A leucine on a strand of UPF0102 protein DDZ73_16365 offers a binder both a greasy side chain to lean on and a backbone to hydrogen-bond with. This protein is our target, and the binder is a nanobody. All structures and outcomes here are computational: a prediction of the interface decides each verdict, with no assay behind it.

Target sequence: MKRRPPGSHHWSEDIAAEFLQRQGLVLLLRNYRSRTGEIDLIMIDGQTLVFIEVKQRRDSQFGRPEEAVSRAKQAKLRRTAASYLQRHDRLQSRPCRFDVVAITGSPHAPDCRWIQNAFH

Starting nanobody: EVQLVESGGGLVQPGRSLTLSCAASGFTYDDDVSGWYRQAPGKQRELVAAIFLDVTTYADSVKGRFTISRDNAKNSIYLQMNSLRPEDTALYYCARGVSRGGITIIVWGQGTQVTVSS

Predicted structure:
């Protein structure tokens, strides 16, 4: 039986993290998991804690990649972010936001779209 | 201007320990996010450990062996590396998020080489 190595993740998450680092965000944690869900990237933008959903489409027949996060997924992300904050008292008073990075193309030629404050 | 200088790298035998230091000069804040990254030949740079306030995080491959710490009085972060393995061989960089005029940039050190050789 094969198992995934610890820390394995999609190449799009690596691309998104590197892109955001060039924008001045600092990576704090990848692939946070709780009973309620998973957050792809947790980063710091100045004083703000940023929870990031990475979305990937291989192909787009209708133009730009889908950037919207469904209401169900938004609720799951909010609950998972709340779980993270409960573990870290010092972070609870800091401003936070939810961002989306939408990626199309290949690992060698990715196209990244960054949507800040994608939902509340 | 903020500059980061790493030190403490070197050649060591497997199973031994090293402590890396990263001293920041220039104006910085105690709640800047800081971290250690490494890059082995032919591999992508990877996050090894990060520290933000009292929160520390570690790559799975180093948990239990490496410890990041911060000394605000010396404006420095450290990486204690225990039980070193040949797979830990890499160029180690420190990085720090620094705010200037409302914009945050990431400042990188030049790197310090760690070689674990049997």

Numbering is sequential along each chain, not by an antibody scheme. That leucine is target L28, which joins V26, I44 and L91 in a hydrophobic surface met by the binder's CDR1 and CDR2. Each mutant is built on, and compared with, the best design so far, called the template.

## Mutant 1: V33A and V55I

If V33A and V55I are made, binding is likely to be poorer. In the template, binder V33 rests on target V26 and I44, and binder V55 on target H88 and L91. One side chain shrinks and the other grows, but with no reliable pose, neither can be singled out.

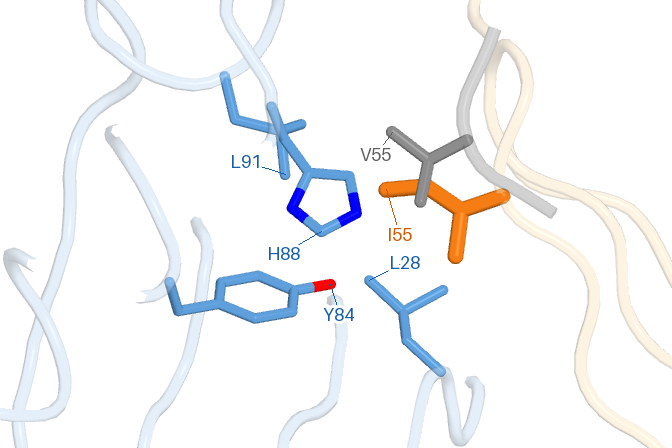
V55I beside target H88 and L91, with the old side chain gray, the new one orange and target residues blue. Dashes in these pictures mark polar contacts in a single prediction; a bond that most other predictions lack is treated as absent in the text.

## Mutant 2: D31R and F52L

The D31R/F52L mutant is predicted to fall far short of the template, and its placement is uncertain. Binder D31 hydrogen-bonds to target Q47 and pairs with R94, which arginine might repel. Leucine may also cover target I44, L91 and R94 less fully than the binder's F52 ring.

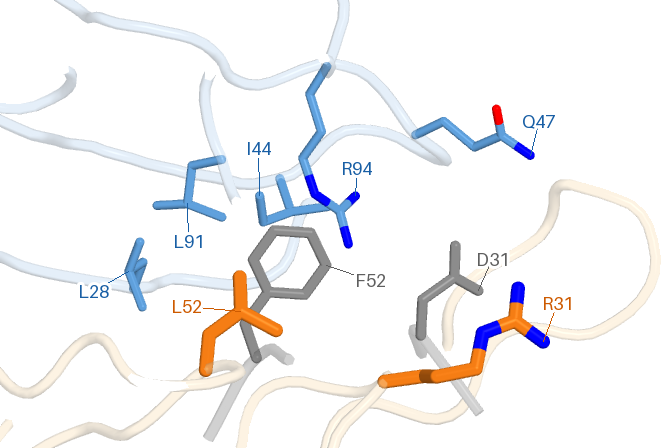
F52L and D31R near target I44, Q47, L91 and R94.

## Mutant 3: V55I and T57P

Grafting V55I and T57P onto the template greatly loosens its predicted grip. Binder T57 touches target L28 and hydrogen-bonds to its backbone. Proline has neither a hydroxyl nor an amide hydrogen, which could explain why no clear pose emerges, though V55I may contribute.

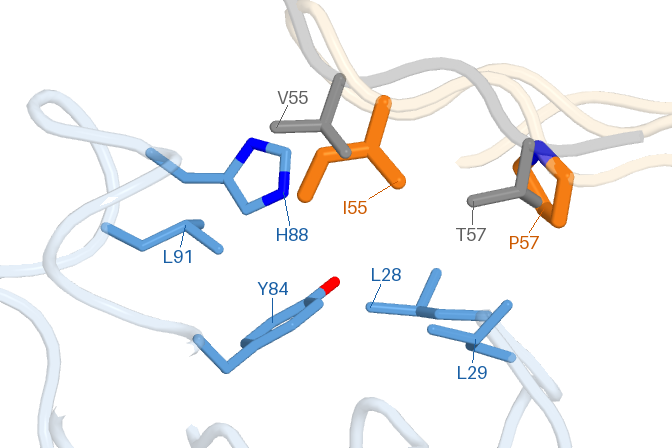
V55I and T57P with target L28, L29, H88 and L91.

## Mutant 4: T57P and I105E

With T57P and I105E, binding is likely to be much poorer. The mutant cannot be placed reliably. Binder I105 has no stable contact to lose, so suspicion falls again on proline beside target L28, without clearing the glutamate.

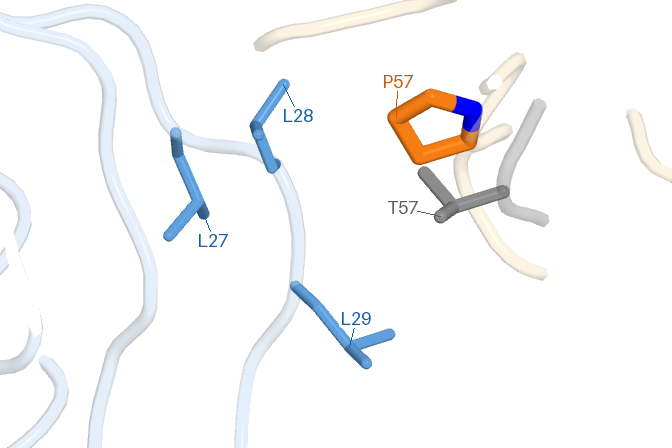
T57P beside target L27, L28 and L29.

## Mutant 5: V33P and S34M

The V33P/S34M mutant underperforms the template by a wide margin in predicted binding. Binder V33 sits against target V26 and I44, while binder S34 has no consistent partner. Proline or the bulkier methionine might distort CDR1, but there is no dependable pose to check.

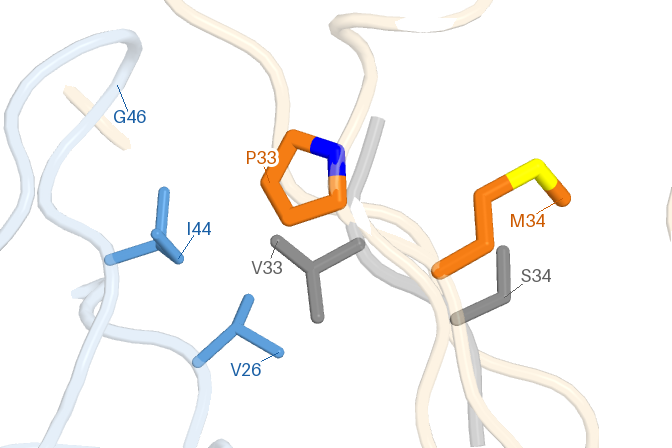
V33P and S34M near target V26, I44 and G46.

## Mutant 6: T57V

Introducing T57V alone sharply loosens the modelled grip and leaves the pose unresolved. Valine matches threonine's shape but has a methyl in place of the hydroxyl. This suggests that the hydrogen bond to the target's L28 backbone depends on that hydroxyl, and that packing cannot replace it.

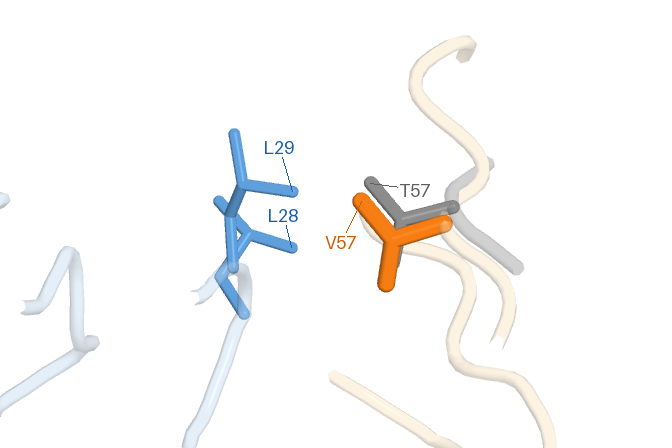
T57V beside target L28 and L29.

## Mutant 7: I105R

If I105R is made, binding is likely to be far better, and the swap joins the template. In CDR3, isoleucine has no lasting contact and arginine only grazes target G24, while binder D54 loses its salt bridge to target R90. These contacts do not explain the gain.

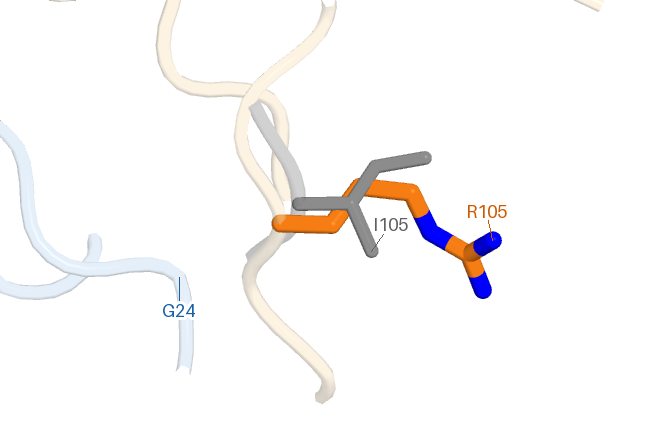
I105R near target G24.

## Mutant 8: F52N and V55Y

The F52N/V55Y mutant's computed binding trails far behind the template's, with no trustworthy pose. Binder F52 lies on target I44 and L91, a greasy surface ill suited to asparagine. Tyrosine may also crowd target H88 and L91, where valine fits.

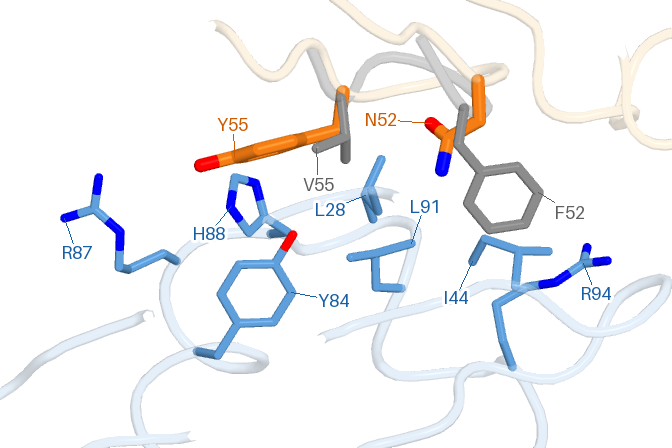
V55Y and F52N laid onto the earlier design's pose, near target I44, H88 and L91.

## Mutant 9: V55I and T57V

Grafting on V55I and T57V is expected to weaken the grip greatly. The template's T57 touches target L28 and L29 and bonds to the L28 backbone, whereas the mutant finds no settled position. Losing the hydroxyl, already costly alone, is probably explanation enough.

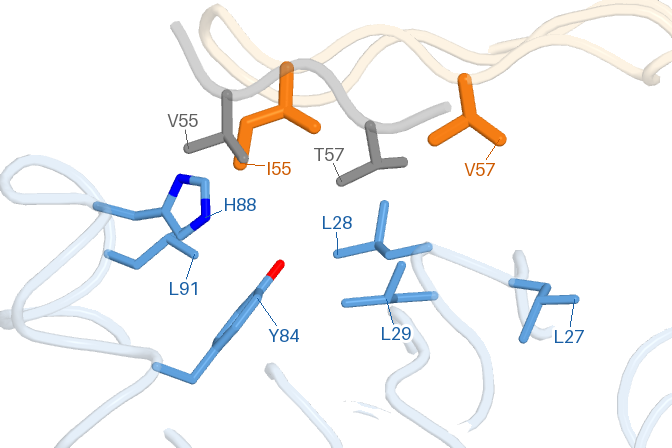
V55I and T57V with target L28, L29, H88 and L91.

## Mutant 10: D31I and V33A

With D31I and V33A, binding is likely to be better, and both are carried forward. Binder position 31 gives up its hydrogen bond to target Q47 and salt bridge to R94, while binder A33 still reaches target V26 and I44. Binder F52 now meets target Q47, and binder D54 regains its salt bridge with target R90. The loops may be settling differently, though neither swap can take sole credit.

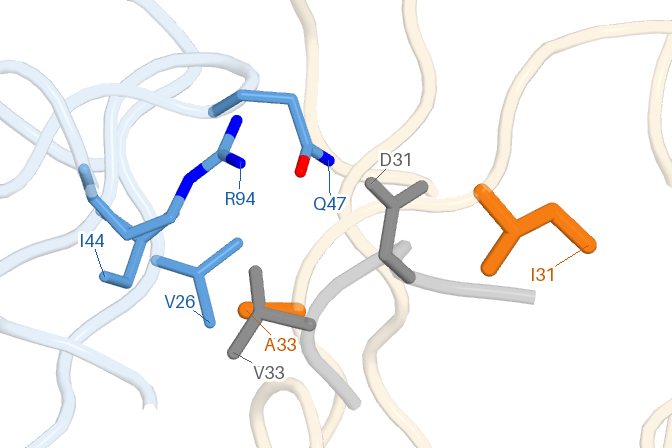
V33A and D31I near target V26, I44, Q47 and R94.

## Mutant 11: D32G and V55I

The D32G/V55I mutant is predicted to bind far less well than the template, and its pose is doubtful. Binder D32 touches target G46 and hydrogen-bonds to Q47. Glycine removes that side chain and may slacken CDR1, while isoleucine adds bulk beside target H88 and L91.

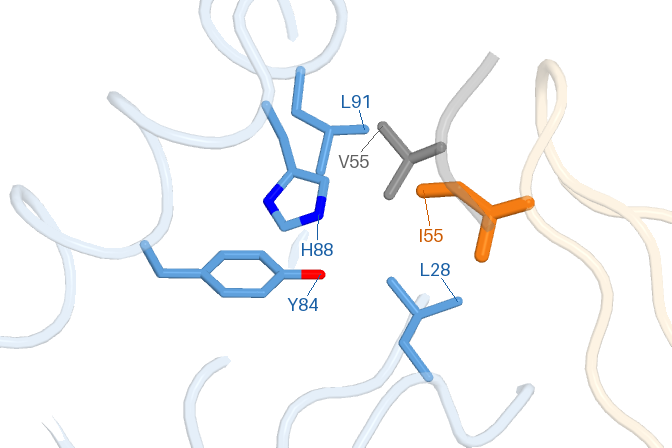
V55I among target L28, Y84, H88 and L91.

## Mutant 12: F52Y and V55I

Adding F52Y and V55I greatly loosens the computed grip. Binder Y52 keeps target I44 and L91 but trades Q47 for L28. Binder I55 still meets target H88 and L91, and binder T104 gains target G46. With so much packing retained, the cause is unclear, although an extra hydroxyl or methyl may fit poorly.

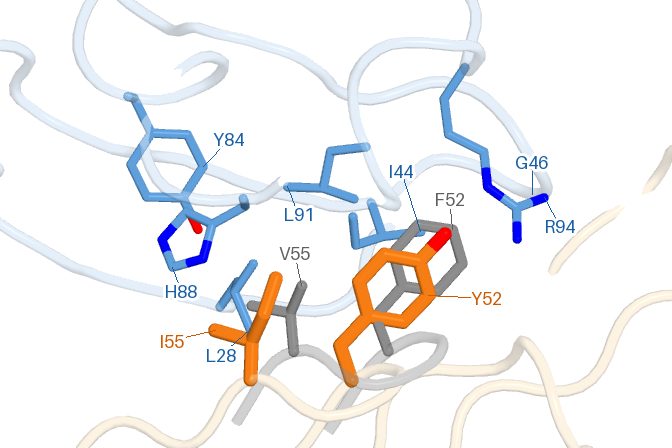
F52Y and V55I against target L28, I44, H88 and L91.

## Mutant 13: I106H

If I106H is made, binding is likely to be far poorer. Binder I106 spreads across target Q21, G24, L25 and V26. Histidine keeps only G24 of these, adding hydrogen bonds to its backbone and to target D45, while binder A50 parts from target L28. The polar bonds apparently cannot repay the lost packing.

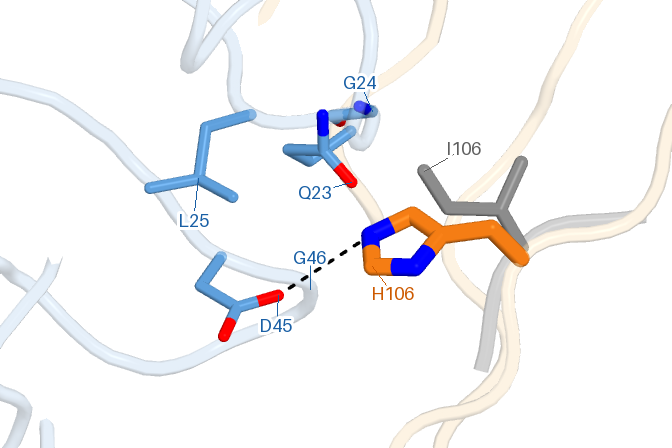
I106H near target G24, L25 and D45, with the old binder laid onto the new pose.

## Mutant 14: T57V and T104D

The T57V/T104D mutant heavily underperforms the template in modelled binding and has no convincing pose. Binder T104 hydrogen-bonds to target D45, which an aspartate could repel. Since T57V is damaging by itself, the cost of T104D remains unknown.

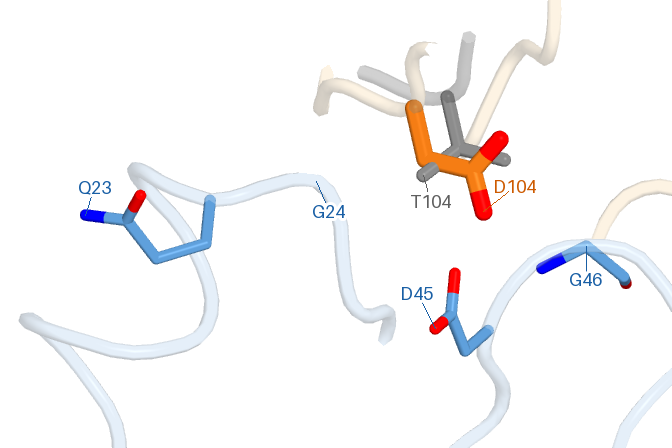
T104D laid onto the earlier design's pose, near target G24, D45 and G46.

## Mutant 15: A50R

Grafting A50R onto the template severely weakens its predicted grip. The methyl of binder A50 tucks against target L28. A long, charged arginine probably has no room there, consistent with the lack of a firm pose.

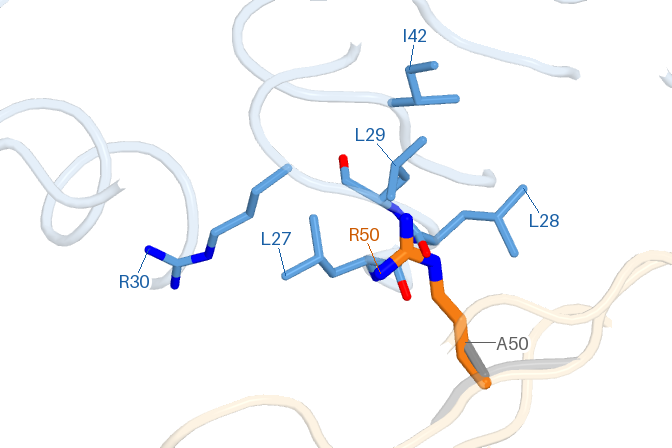
A50R laid onto the earlier design's pose, near target L27, L28 and L29.

## Mutant 16: F52I

With F52I, binding is likely to be much poorer, and placement becomes unreliable. Binder F52 covers target I44, Q47 and L91. Isoleucine is also hydrophobic, so the ring's reach and flat shape seem to matter.

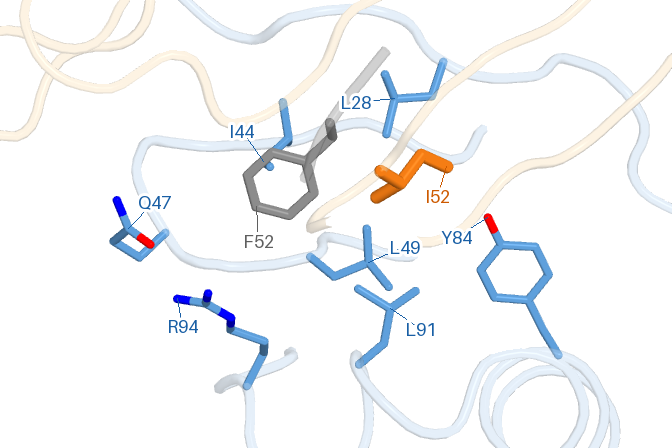
F52I among target L28, I44, Q47 and L91.

## Mutant 17: F52W and D54I

The F52W/D54I mutant's predicted binding falls far below the template's. Tryptophan keeps the old ring's partners and adds target L28 and R94. Binder I54 touches target R90 without aspartate's salt bridge, and binder L53 loses that arginine. Either an oversized ring or the missing charge could be responsible.

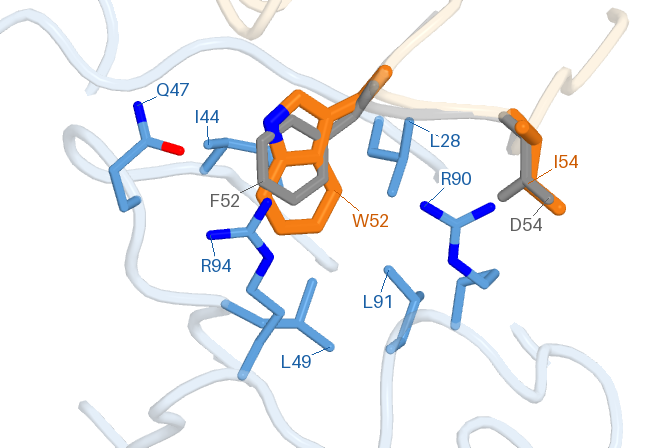
F52W and D54I near target L28, I44, R90, L91 and R94.

## Mutant 18: I31D and V55A

Grafting on I31D and V55A improves the modelled grip, and both enter the template. Binder D31 recovers its hydrogen bond to target Q47, and binder A55 retains target H88 and L91. Binder L53 gains target L91, while binder D54 exchanges its salt bridge with target R90 for contact with H88 and a hydrogen bond to the D89 backbone. Alanine may let CDR2 sit closer, though its effect is not isolated.

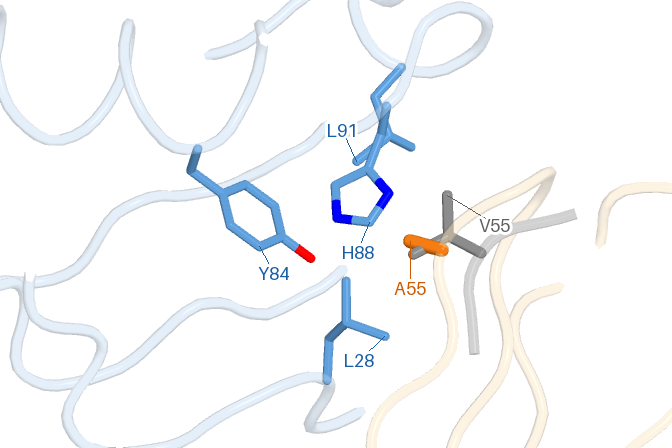
V55A among target L28, Y84, H88 and L91.

## Mutant 19: A55V and R105E

If A55V and R105E are made, binding is likely to be poorer. Valine still meets target H88 and L91, and glutamate skims target G24 as arginine does. However, binder L53 loses target L91, and binder D54 loses target H88 and the D89 backbone bond. Valine may be holding CDR2 away, though the charge reversal could also matter.

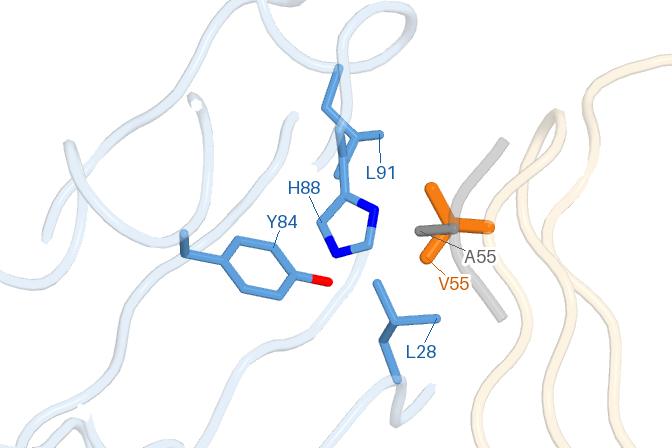
A55V among target L28, Y84, H88 and L91.

## What this target wants

The best design is mutant 18, which differs from the start by V33A, V55A and I105R. It is predicted to bind far better, through a confidently modelled interface.

Final nanobody: EVQLVESGGGLVQPGRSLTLSCAASGFTYDDDASGWYRQAPGKQRELVAAIFLDATTYADSVKGRFTISRDNAKNSIYLQMNSLRPEDTALYYCARGVSRGGITRIVWGQGTQVTVSS

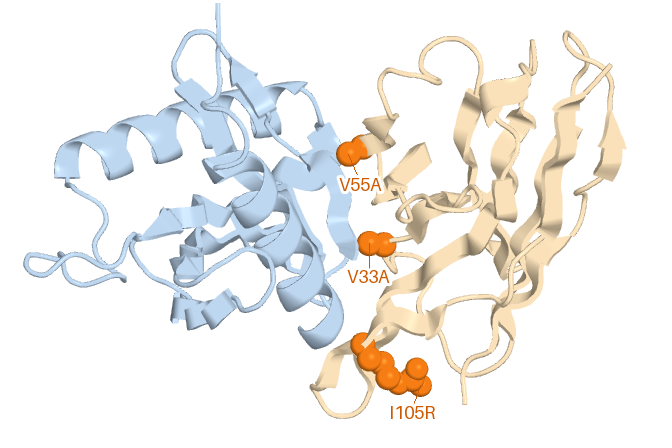
The final complex, with the target pale blue, the binder pale orange and side chains that differ from the start as orange spheres.

The predictions favor closely fitted hydrophobic packing supported by hydrogen bonds to the target's backbone. On the binder, that means phenylalanine at 52 over target I44 and L91, threonine at 57 and a small residue at 50 beside target L28, and isoleucine at 106 across target Q21 and G24 to V26. Arginine is strongly favored over isoleucine at binder 105, for reasons the contacts leave open.

Paired swaps more tentatively support alanine at binder 33 and 55, and aspartate at 54 facing target H88 to R90. Binder 31 accepts aspartate or isoleucine. The predictions argue against losing the hydroxyl at 57, replacing the ring at 52, adding bulk at 50 or 55, and trading the packing at 106 for polar bonds.